User: The target is a DUF6673 domain-containing protein from Lachnospiraceae.

Target sequence: MKVKLLGVTLNMNVEELANPDIAKKYEDGIARALIEIVDAGEETVGSEGIRKQCQAVIDTFEDMFGEEDTKKVLGERTNIFRCLDAFDEYVSLYSDVVTPAINERAEKYRRARLNER

Starting antibody Fv, with heavy (H:) and light (L:) chains each numbered sequentially: VH: DVQLQESGPSLVKPSQTLSLTCSVTGDSKFLPKWSWIRKFPGNRLEYMGYVTLTGKAYYNPSLKSRISITRDTSKNQYYLDLNSVTTEDTATYYCANLSYDYWGQGTLVTVSA VL: DIVLTQSPATLSVTPGNSVSLSCRASQSVENKLHWYQQKSHESPRLLIKYASTLESGIPSRFRGRGRGTRFRLSINSVETEDFGMYFCQQSGELPYTFGGGTKLEIK

Computed backbone of the complex, before any changes:
């Protein structure tokens, strides 16, 4: 099952977020981006604050998914609401997508062992 | 560890706005979706809505435009405002993060003339 | 909204016996059905997530099963600390909804 953000399917499998190195990259990227978004919103007003918040999301997504997939999700001309909506969905990936997928696989394995008895 | 504590008035008059605060402490910085849930007399639970890390909110349509859920990132606080209350809004109100099973202790709010 | 119907409303049991609680959804929620326990004057406590996954720290006498629209919570050898309210909750679609609850009480 591939990762999907804002209805766009990306070139990463959901199970890859269970890899410790990728999970750490995911967590670190969220932490850094959130700090940048909050700082830009509090310290910078107008178009520059919007640009900084968008760039925090863009940088995070490019690091995780690469430039091409990031453009598919966020578009060529970035919009602050699209960027923040994508980021909110991204932060929820583990609890909303990864954990259910892991539990589904574990349930199938447990059921298969019971059938062998 | 993460702890949640609801605070606000225990008594509100009909037609007023019910305003509650959820204060969050511990290692909570990057948890998504922070929810409000209420429990009516008779043990019926209602999911009211959530707010995200970026301030986006979802509201249960049953509450229509009466509800507002907001956040203050610097204080790590989350707020519930419920407008135009009636006695039917009497309930125990909880803030929660359902993804990680964090719940406040709950606060009983009575709406009475 | 997805309606969750729990039965029975009240279940009386002698400690040591086993019980089973039912939750039925008005439409499929896949495995996105969770079980909570709530004792008097306490907050809800997650027991089972995603139909069958035991939450950390919950005793193994609790078991969940089901998929789609029919779910059950089983408690083997009920202990006195298990008495209280049990709620199912779905996260398959917004708004999330809860069942009406089953009260587990001493016989």
């Amino acid at each position: 099952m591939k990762v999907k953000l804002l209805g766009v399917t990306l070139n990463m499998n959901v199970e890859e977020l269970a890899n410790p190195d990728i999970a750490k990259k995911y967590e670190d990227g969220i932490a850094r981006a959130l700090i940048e978004i909050v700082d830009a919103g509090e310290e910078t007003v107008g178009s520059e604050g919007i640009r900084k918040q968008c760039q925090a999301v863009i940088d995070t997504f490019e690091d995780m998914f690469g430039e091409e997939d990031t453009k598919k999700v966020l578009g060529e001309r970035t919009n602050i609401f699209r960027c923040l909506d994508a980021f909110d969905e991204y932060v929820s990936l583990y609890s909303d997508v990864v954990t259910p997928a892991i539990n589904e696989r574990a349930e199938k394995y447990r059921r298969a062992r019971l059938n062998e008895r | 560890d993460v702890q949640l504590q609801e605070s606000g008035p225990s008594l509100v008059k009909p037609s007023q706005t019910l305003s509650l605060t959820c204060s969050v402490t511990g290692d909570s910085k990057f948890l998504p979706k922070w929810s409000w849930i209420r429990k009516f007399p008779g043990n019926r639970l209602e999911y009211m809505g959530y707010v995200t890390l970026t301030g986006k909110a979802y509201y249960n349509p049953s509450l229509k435009s009466r509800i507002s859920i907001t956040r203050d990132t610097s204080k790590n606080q989350y707020y519930l405002d419920l407008n135009s209350v009636t006695t039917e809004d009497t309930a125990t109100y909880y803030c929660a993060n359902l993804s990680y099973d964090y719940w406040g202790q709950g606060t009983l709010v009575t709406v009475s003339a | 909204d997805i309606v969750l119907t729990q039965s029975p409303a009240t279940l009386s049991v002698t400690p040591g016996n086993s019980v089973s609680l039912s939750c039925r959804a008005s439409q499929s929620v896949e495995n996105k059905l969770h079980w909570y326990q709530q004792k008097s004057h306490e907050s809800p406590r997650l027991l089972i997530k995603y139909a069958s996954t035991l939450e950390s720290g919950i005793p193994s006498r609790f078991r969940g099963r089901g998929r789609g629209t029919r779910f059950r919570l089983s408690i083997n050898s009920v202990e006195t600390e298990d008495f209280g309210m049990y709620f199912c909750q779905q996260s398959g679609e917004l708004p999330y909804t809860f069942g009406g609850g089953t009260k587990l009480e001493i016989k």

Advisor: Every structure and effect here comes from comparing computed models of the interface, not from measurement.

User: In the first trial, is the H:Phe30Tyr + H:Lys33Gly + H:Leu53Asp variant predicted to bind more tightly than the starting design?

Advisor: No, less tightly, and it has no reliably modelled position on the target. Originally, H:Lys33 forms a salt bridge with target Asp96, H:Leu53 rests against target Leu34 and Val91, and H:Phe30 only grazes the surface. Deleting a charge pair and putting a carboxylate on a hydrophobic patch are both plausible costs, though this trial cannot separate them. The starting design remains the parent sequence.

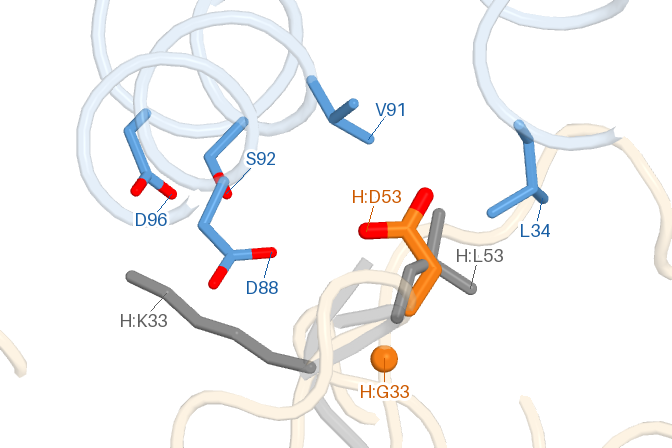
H:Leu53Asp and H:Lys33Gly are laid onto the earlier design's pose near target Leu34, Val91 and Asp96, with old side chains gray, new ones orange and target residues blue. Throughout, dashed lines are the polar contacts of just the one model drawn; the text counts only contacts that most of the models share.

User: Does H:Leu53Val reduce how well the binder holds onto the target?

Advisor: No, the predicted hold becomes firmer, and the substitution enters the parent sequence. Valine meets the same target residues as leucine, Leu34 and Val91, so the contacts alone do not explain the gain. A shorter, beta-branched side chain may fit this hydrophobic patch with less strain.

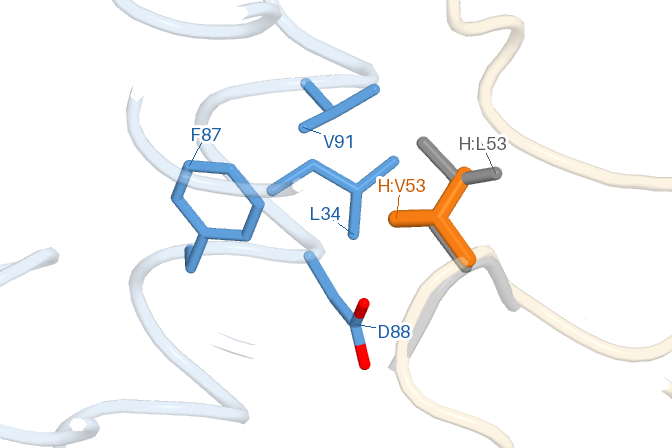
H:Leu53Val is shown with target Leu34, Phe87, Asp88 and Val91.

User: Is the H:Pro32Gly variant worse at binding than the parent sequence?

Advisor: Yes, it is predicted to be far worse. H:Pro32, in CDR-H1, lies against target Val91 and Ser92, whereas the variant finds no dependable binding arrangement. Glycine removes the ring and frees the backbone, probably sacrificing both contact surface and loop shape. Proline stays.

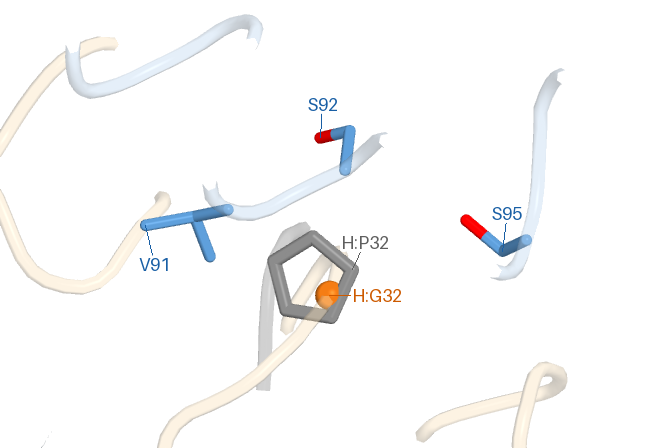
H:Pro32Gly is shown beside target Val91, Ser92 and Ser95.

User: Does the H:Thr54Ser variant bind more tightly than the parent sequence does?

Advisor: No, less tightly in the prediction, so threonine is kept. Serine preserves this CDR-H2 residue's hydrogen bonds to target Asp88 and its contact with target Leu84, but no longer packs against Asp88. That suggests threonine's methyl group adds a fit that the hydroxyl alone cannot supply.

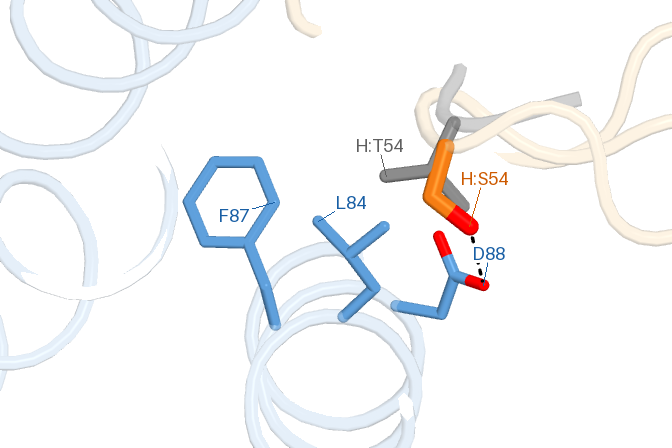
H:Thr54Ser is shown with target Leu84, Phe87 and Asp88.

User: Does L:Ser52Trp loosen the binder's hold?

Advisor: No, the computed hold is about the same. This CDR-L2 serine hydrogen-bonds to target Arg110. Tryptophan instead spreads across target Asn103, Glu104 and Glu107 and hydrogen-bonds to the Asn103 backbone. The new contacts may simply offset the lost one, and the parent sequence is unchanged.

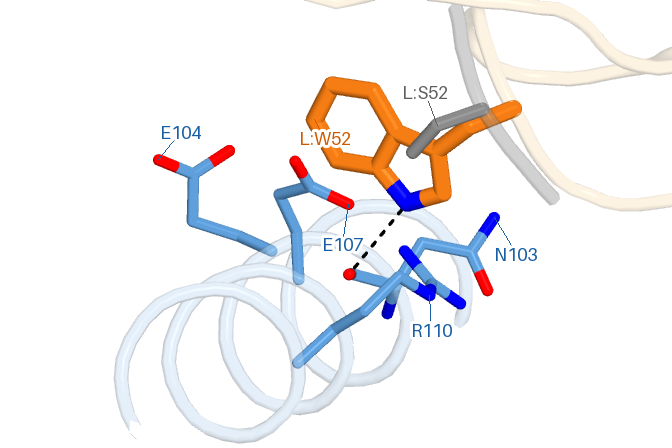
L:Ser52Trp is shown near target Asn103, Glu104, Glu107 and Arg110.

User: Is the H:Thr54Arg variant a poorer binder than the parent sequence?

Advisor: Yes, it is expected to be far poorer and is dropped. Threonine sits against target Leu84 and hydrogen-bonds to target Asp88, but with arginine no convincing complex emerges. Although nearby acidic residues might seem to invite a positive charge, arginine is probably too long for this close approach.

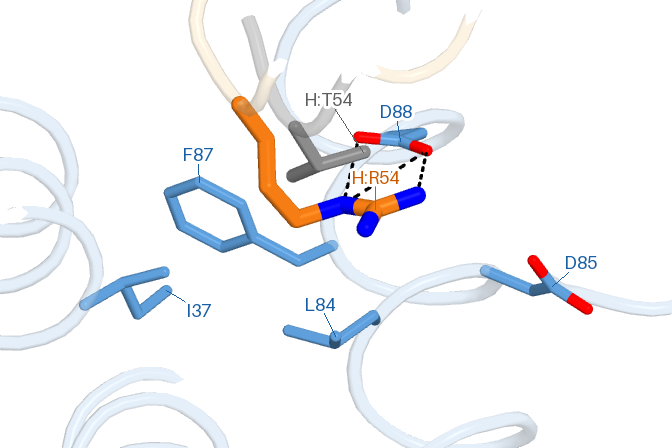
H:Thr54Arg is shown among target Ile37, Leu84, Asp85, Phe87 and Asp88.

User: Does H:Lys56Ile make binding tighter than in the parent sequence?

Advisor: No, predicted binding is much weaker. H:Lys56, in CDR-H2, makes a salt bridge with target Asp85, and the variant cannot be placed with confidence. Isoleucine has neither the charge nor the reach for that pairing, which likely explains the loss. Lysine is retained.

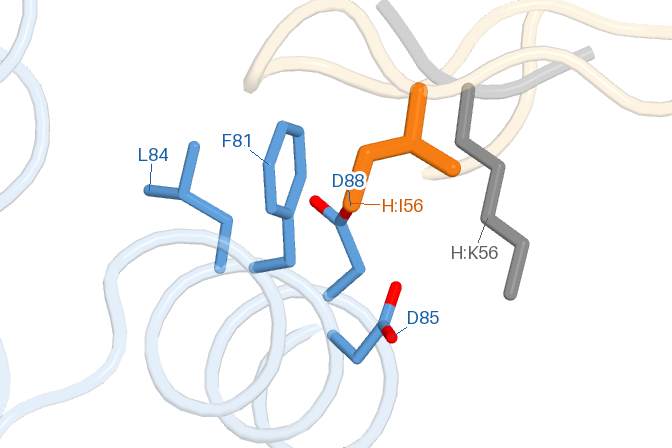
H:Lys56Ile is shown with target Phe81, Leu84, Asp85 and Asp88.

User: Does H:Pro32Phe reduce the hold on the target?

Advisor: Yes, the modelled hold is greatly reduced, so proline stays. Its fit against target Val91 and Ser92 gives way to an uncertain placement of the whole binder. Since both removing and enlarging the side chain do badly, proline's compact shape and constrained backbone appear to matter.

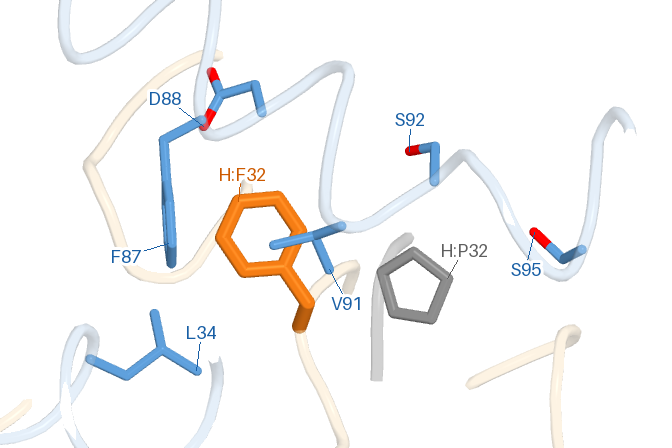
H:Pro32Phe is shown near target Leu34, Phe87, Val91 and Ser92.

User: Is the H:Lys29Phe + L:Tyr50Trp + L:Ser52Trp variant worse at binding than the parent sequence?

Advisor: No, it is predicted to be better, and all three substitutions carry forward. L:Trp50 keeps tyrosine's contacts with target Thr99, Pro100 and Asn103 but loses its hydrogen bond to the target Ser95 backbone. L:Trp52 trades the bond to target Arg110 for packing against Asn103, Glu104 and Glu107. Neither H:Lys29 nor H:Phe29 touches the target consistently.

Broad aromatic rings may suit this helical surface. L:Ser52Trp made little difference alone, however, so the gain presumably involves the other substitutions or the combination.

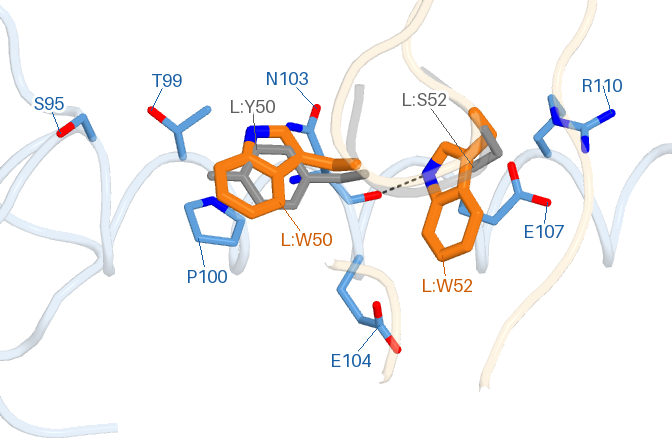
L:Tyr50Trp and L:Ser52Trp are shown along target Thr99, Pro100, Asn103, Glu104 and Glu107.

User: Does the H:Pro32Leu + H:Ser99His + L:Trp50Lys variant bind more tightly than the parent sequence does?

Advisor: No, it is computed to bind far less tightly and is set aside. It replaces the proline against target Val91 and Ser92, a CDR-H3 serine that brushes target Ser95, and the tryptophan over target Thr99, Pro100 and Asn103. The resulting complex is too uncertain to show new contacts. Earlier trials make the proline a suspect, but any of the three could contribute.

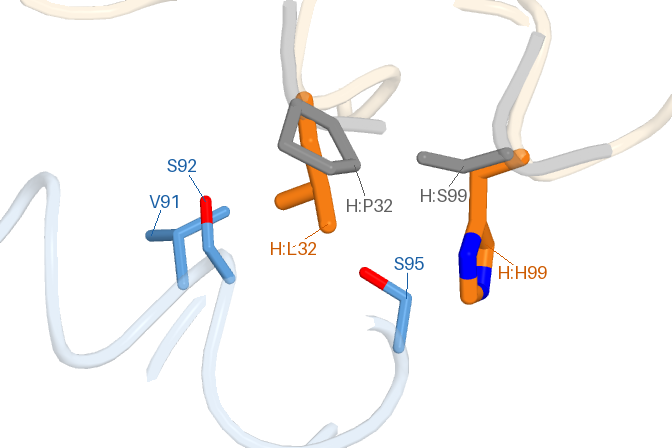
H:Pro32Leu and H:Ser99His are laid onto the earlier design's pose beside target Val91, Ser92 and Ser95.

User: Does H:Lys56Glu + H:Ser99Gly + L:Thr53Arg weaken the binder's hold?

Advisor: Yes, the predicted hold falls sharply, and none of them is kept. In the parent sequence, H:Lys56 pairs with target Asp85, H:Ser99 skims target Ser95, and L:Thr53 packs and hydrogen-bonds with target Asn103. The variant has no trustworthy bound structure. Glutamate would be expected to repel Asp85, although its share of the loss is not isolated.

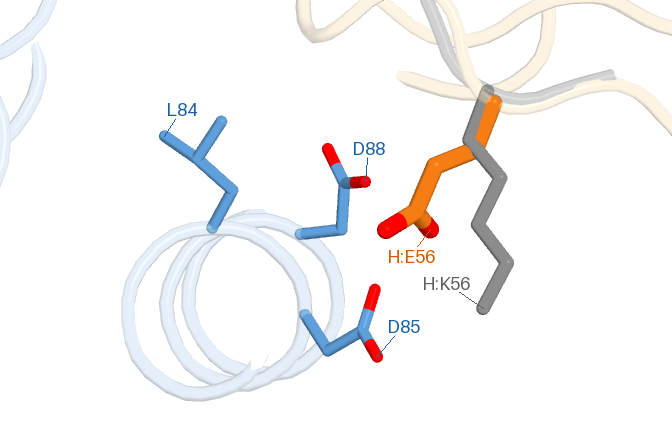
H:Lys56Glu is laid onto the earlier design's pose near target Leu84, Asp85 and Asp88.

User: Is the H:Phe29Met variant worse at binding than the parent sequence?

Advisor: No, their predicted binding is comparable, and phenylalanine stays. It has no consistent target contact here, while methionine only just reaches target Leu34. This CDR-H1 position seems peripheral enough to accept either hydrophobic side chain.

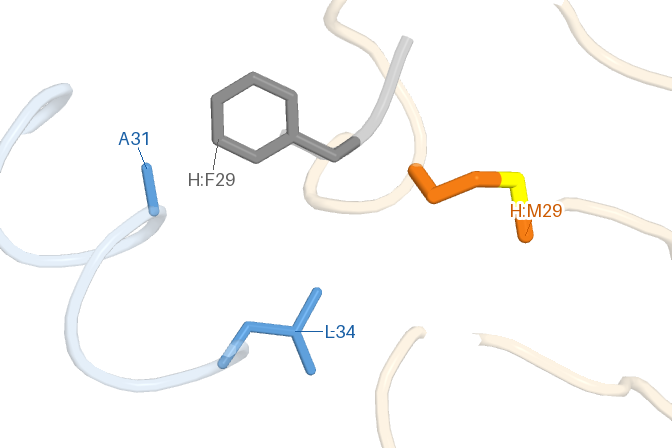
H:Phe29Met is shown with target Ala31 and Leu34.

User: Does the H:Leu31Arg variant bind the target more tightly than the parent sequence does?

Advisor: Yes, more tightly as modelled, and it becomes the parent sequence. Leucine has no steady partner, whereas arginine reaches from CDR-H1 to form a salt bridge with target Glu27. Framework residue H:Thr73 also gains contact with target Leu34. The likely benefit is that an idle position now supplies a complementary charge.

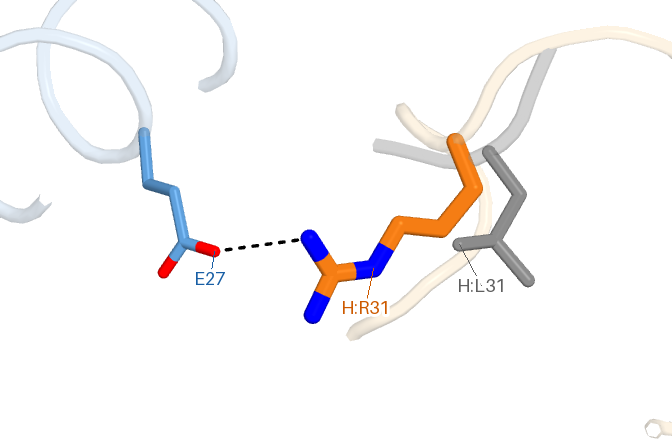
H:Leu31Arg is shown with target Glu27.

User: Does H:Lys56Leu reduce how well the binder holds on?

Advisor: Yes, the computed hold is much weaker, so lysine remains. Leucine still touches target Asp85 but cannot form the salt bridge. Elsewhere, H:Thr54 gains contact with target Phe87, while H:Phe30 loses target Ala31 and H:Arg31 loses its pairing with target Glu27. Together with the isoleucine result, this suggests that hydrophobic contact cannot replace the charge, which may also help position the binder.

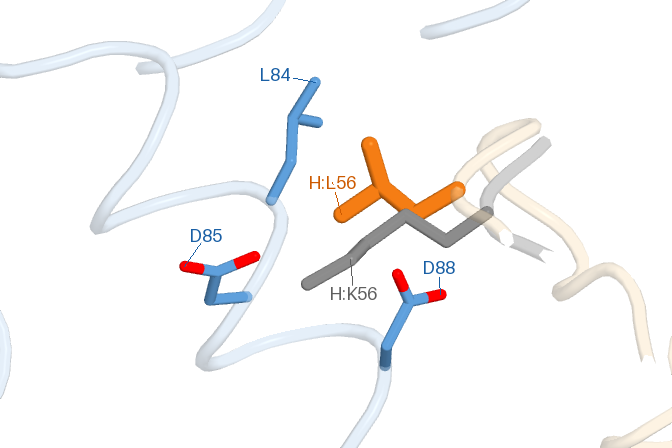
H:Lys56Leu is shown beside target Leu84, Asp85 and Asp88.

User: Is the H:Lys33Arg variant a poorer binder than the parent sequence?

Advisor: No, it is predicted to be better, and the substitution is adopted. Arginine preserves the salt bridge from CDR-H1 to target Asp96 and adds a hydrogen bond to target Ser92. Its guanidinium group can serve both partners, which apparently outweighs a lost contact between L:Trp50 and target Thr99.

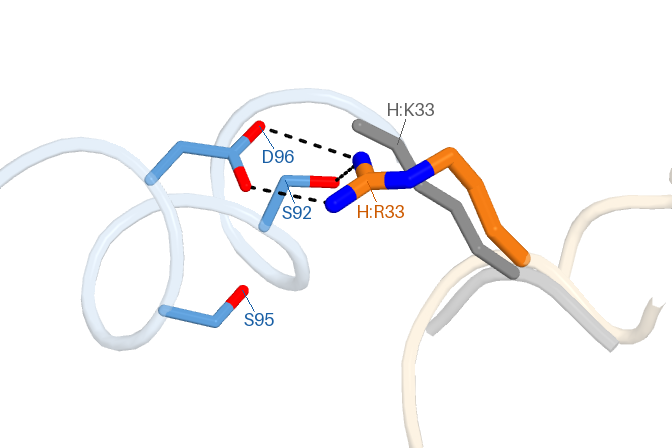
H:Lys33Arg is shown with target Ser92, Ser95 and Asp96.

User: Does the H:Phe29Lys + H:Val53Leu + L:Trp52Ser variant bind more tightly than the parent sequence does?

Advisor: No, far less tightly in the prediction, so these returns to the starting residues are discarded. H:Lys29 loses phenylalanine's faint contact with target Leu34. H:Leu53 keeps target Leu34 and Val91 but lacks the contact valine now makes with Phe87. L:Ser52 merely grazes target Glu107, whereas tryptophan covers it and both packs and hydrogen-bonds with target Asn103.

H:Thr54 picks up target Phe87 and L:Trp50 regains target Thr99, evidently without compensating. The result agrees with the earlier preference for H:Val53, but cannot be assigned to one substitution.

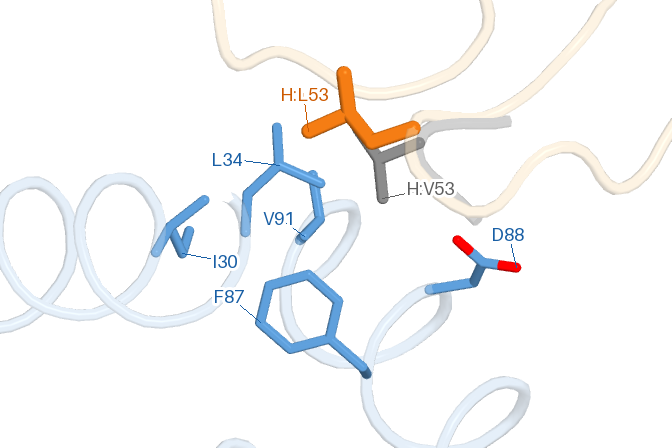
H:Val53Leu is shown among target Ile30, Leu34, Phe87 and Val91.

User: Does H:Thr52His loosen the hold on the target?

Advisor: Yes, the modelled hold is greatly reduced, and threonine stays. Histidine still lies against target Asp88 but hydrogen-bonds to target Ser92 instead of Asp88. H:Arg33 also gains a bond to target Ser95, and L:Trp50 touches target Thr99 again. These additions seem to count for less than a small CDR-H2 hydroxyl well placed on Asp88.

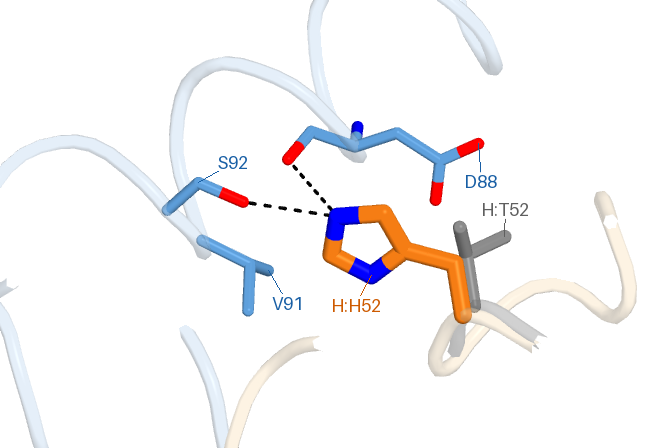
H:Thr52His is shown near target Asp88, Val91 and Ser92.

User: Is H:Thr54Ser, made in the current parent sequence, worse at binding than that parent?

Advisor: Yes, it is again predicted to be worse and is not kept. Serine retains the contact with target Leu84 and the hydrogen bonds to target Asp88, yet loses the packing against Asp88. The same pattern in two backgrounds strengthens the case for threonine's methyl group.

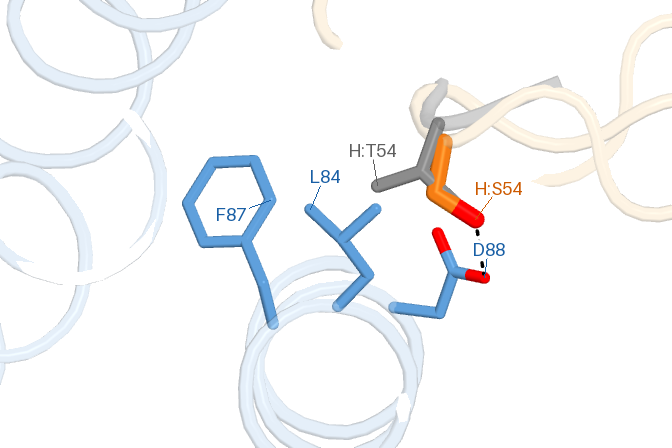
H:Thr54Ser is shown beside target Leu84, Phe87 and Asp88.

User: Which design comes out best overall?

Advisor: It is the one carrying H:Lys29Phe + H:Leu31Arg + H:Lys33Arg + H:Leu53Val + L:Tyr50Trp + L:Ser52Trp. Its predicted binding is far better than the starting design's, and its interface is modelled with confidence.

Final design: VH: DVQLQESGPSLVKPSQTLSLTCSVTGDSFFRPRWSWIRKFPGNRLEYMGYVTVTGKAYYNPSLKSRISITRDTSKNQYYLDLNSVTTEDTATYYCANLSYDYWGQGTLVTVSA VL: DIVLTQSPATLSVTPGNSVSLSCRASQSVENKLHWYQQKSHESPRLLIKWAWTLESGIPSRFRGRGRGTRFRLSINSVETEDFGMYFCQQSGELPYTFGGGTKLEIK

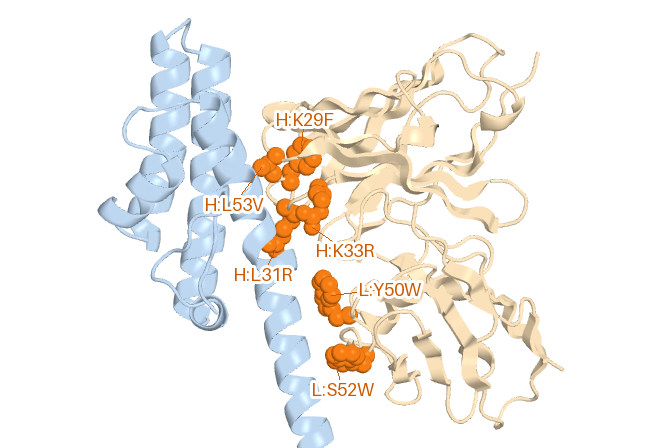
The whole final complex is shown with the target pale blue, the binder pale orange and side chains that differ from the start as orange spheres.

User: What does this target want from a binder?

Advisor: The predictions favor long, positive side chains facing the acidic residues on its helices: H:Arg31 for target Glu27, H:Arg33 for Asp96 and neighboring Ser92, and H:Lys56 for Asp85. Framework L:Arg67 likewise pairs with target Glu104, though no trial tests it.

At the close-fitting center, they favor compact residues: H:Pro32 against target Val91 and Ser92, hydrophobic H:Val53 against target Leu34, Phe87 and Val91, and H:Thr52 and H:Thr54 hydrogen-bonding to target Asp88. On the light chain, L:Trp50 and L:Trp52 cover target Pro100, Asn103 and Glu107, while L:Thr53 bonds to Asn103, although support for the tryptophans comes only from combined substitutions.

The predictions argue against replacing H:Pro32, removing the charge of H:Lys56, putting bulky residues in place of either heavy-chain threonine at target Asp88, or trimming H:Thr54 to serine. They favor adding contacts around this center while keeping its snug fit and salt bridges intact.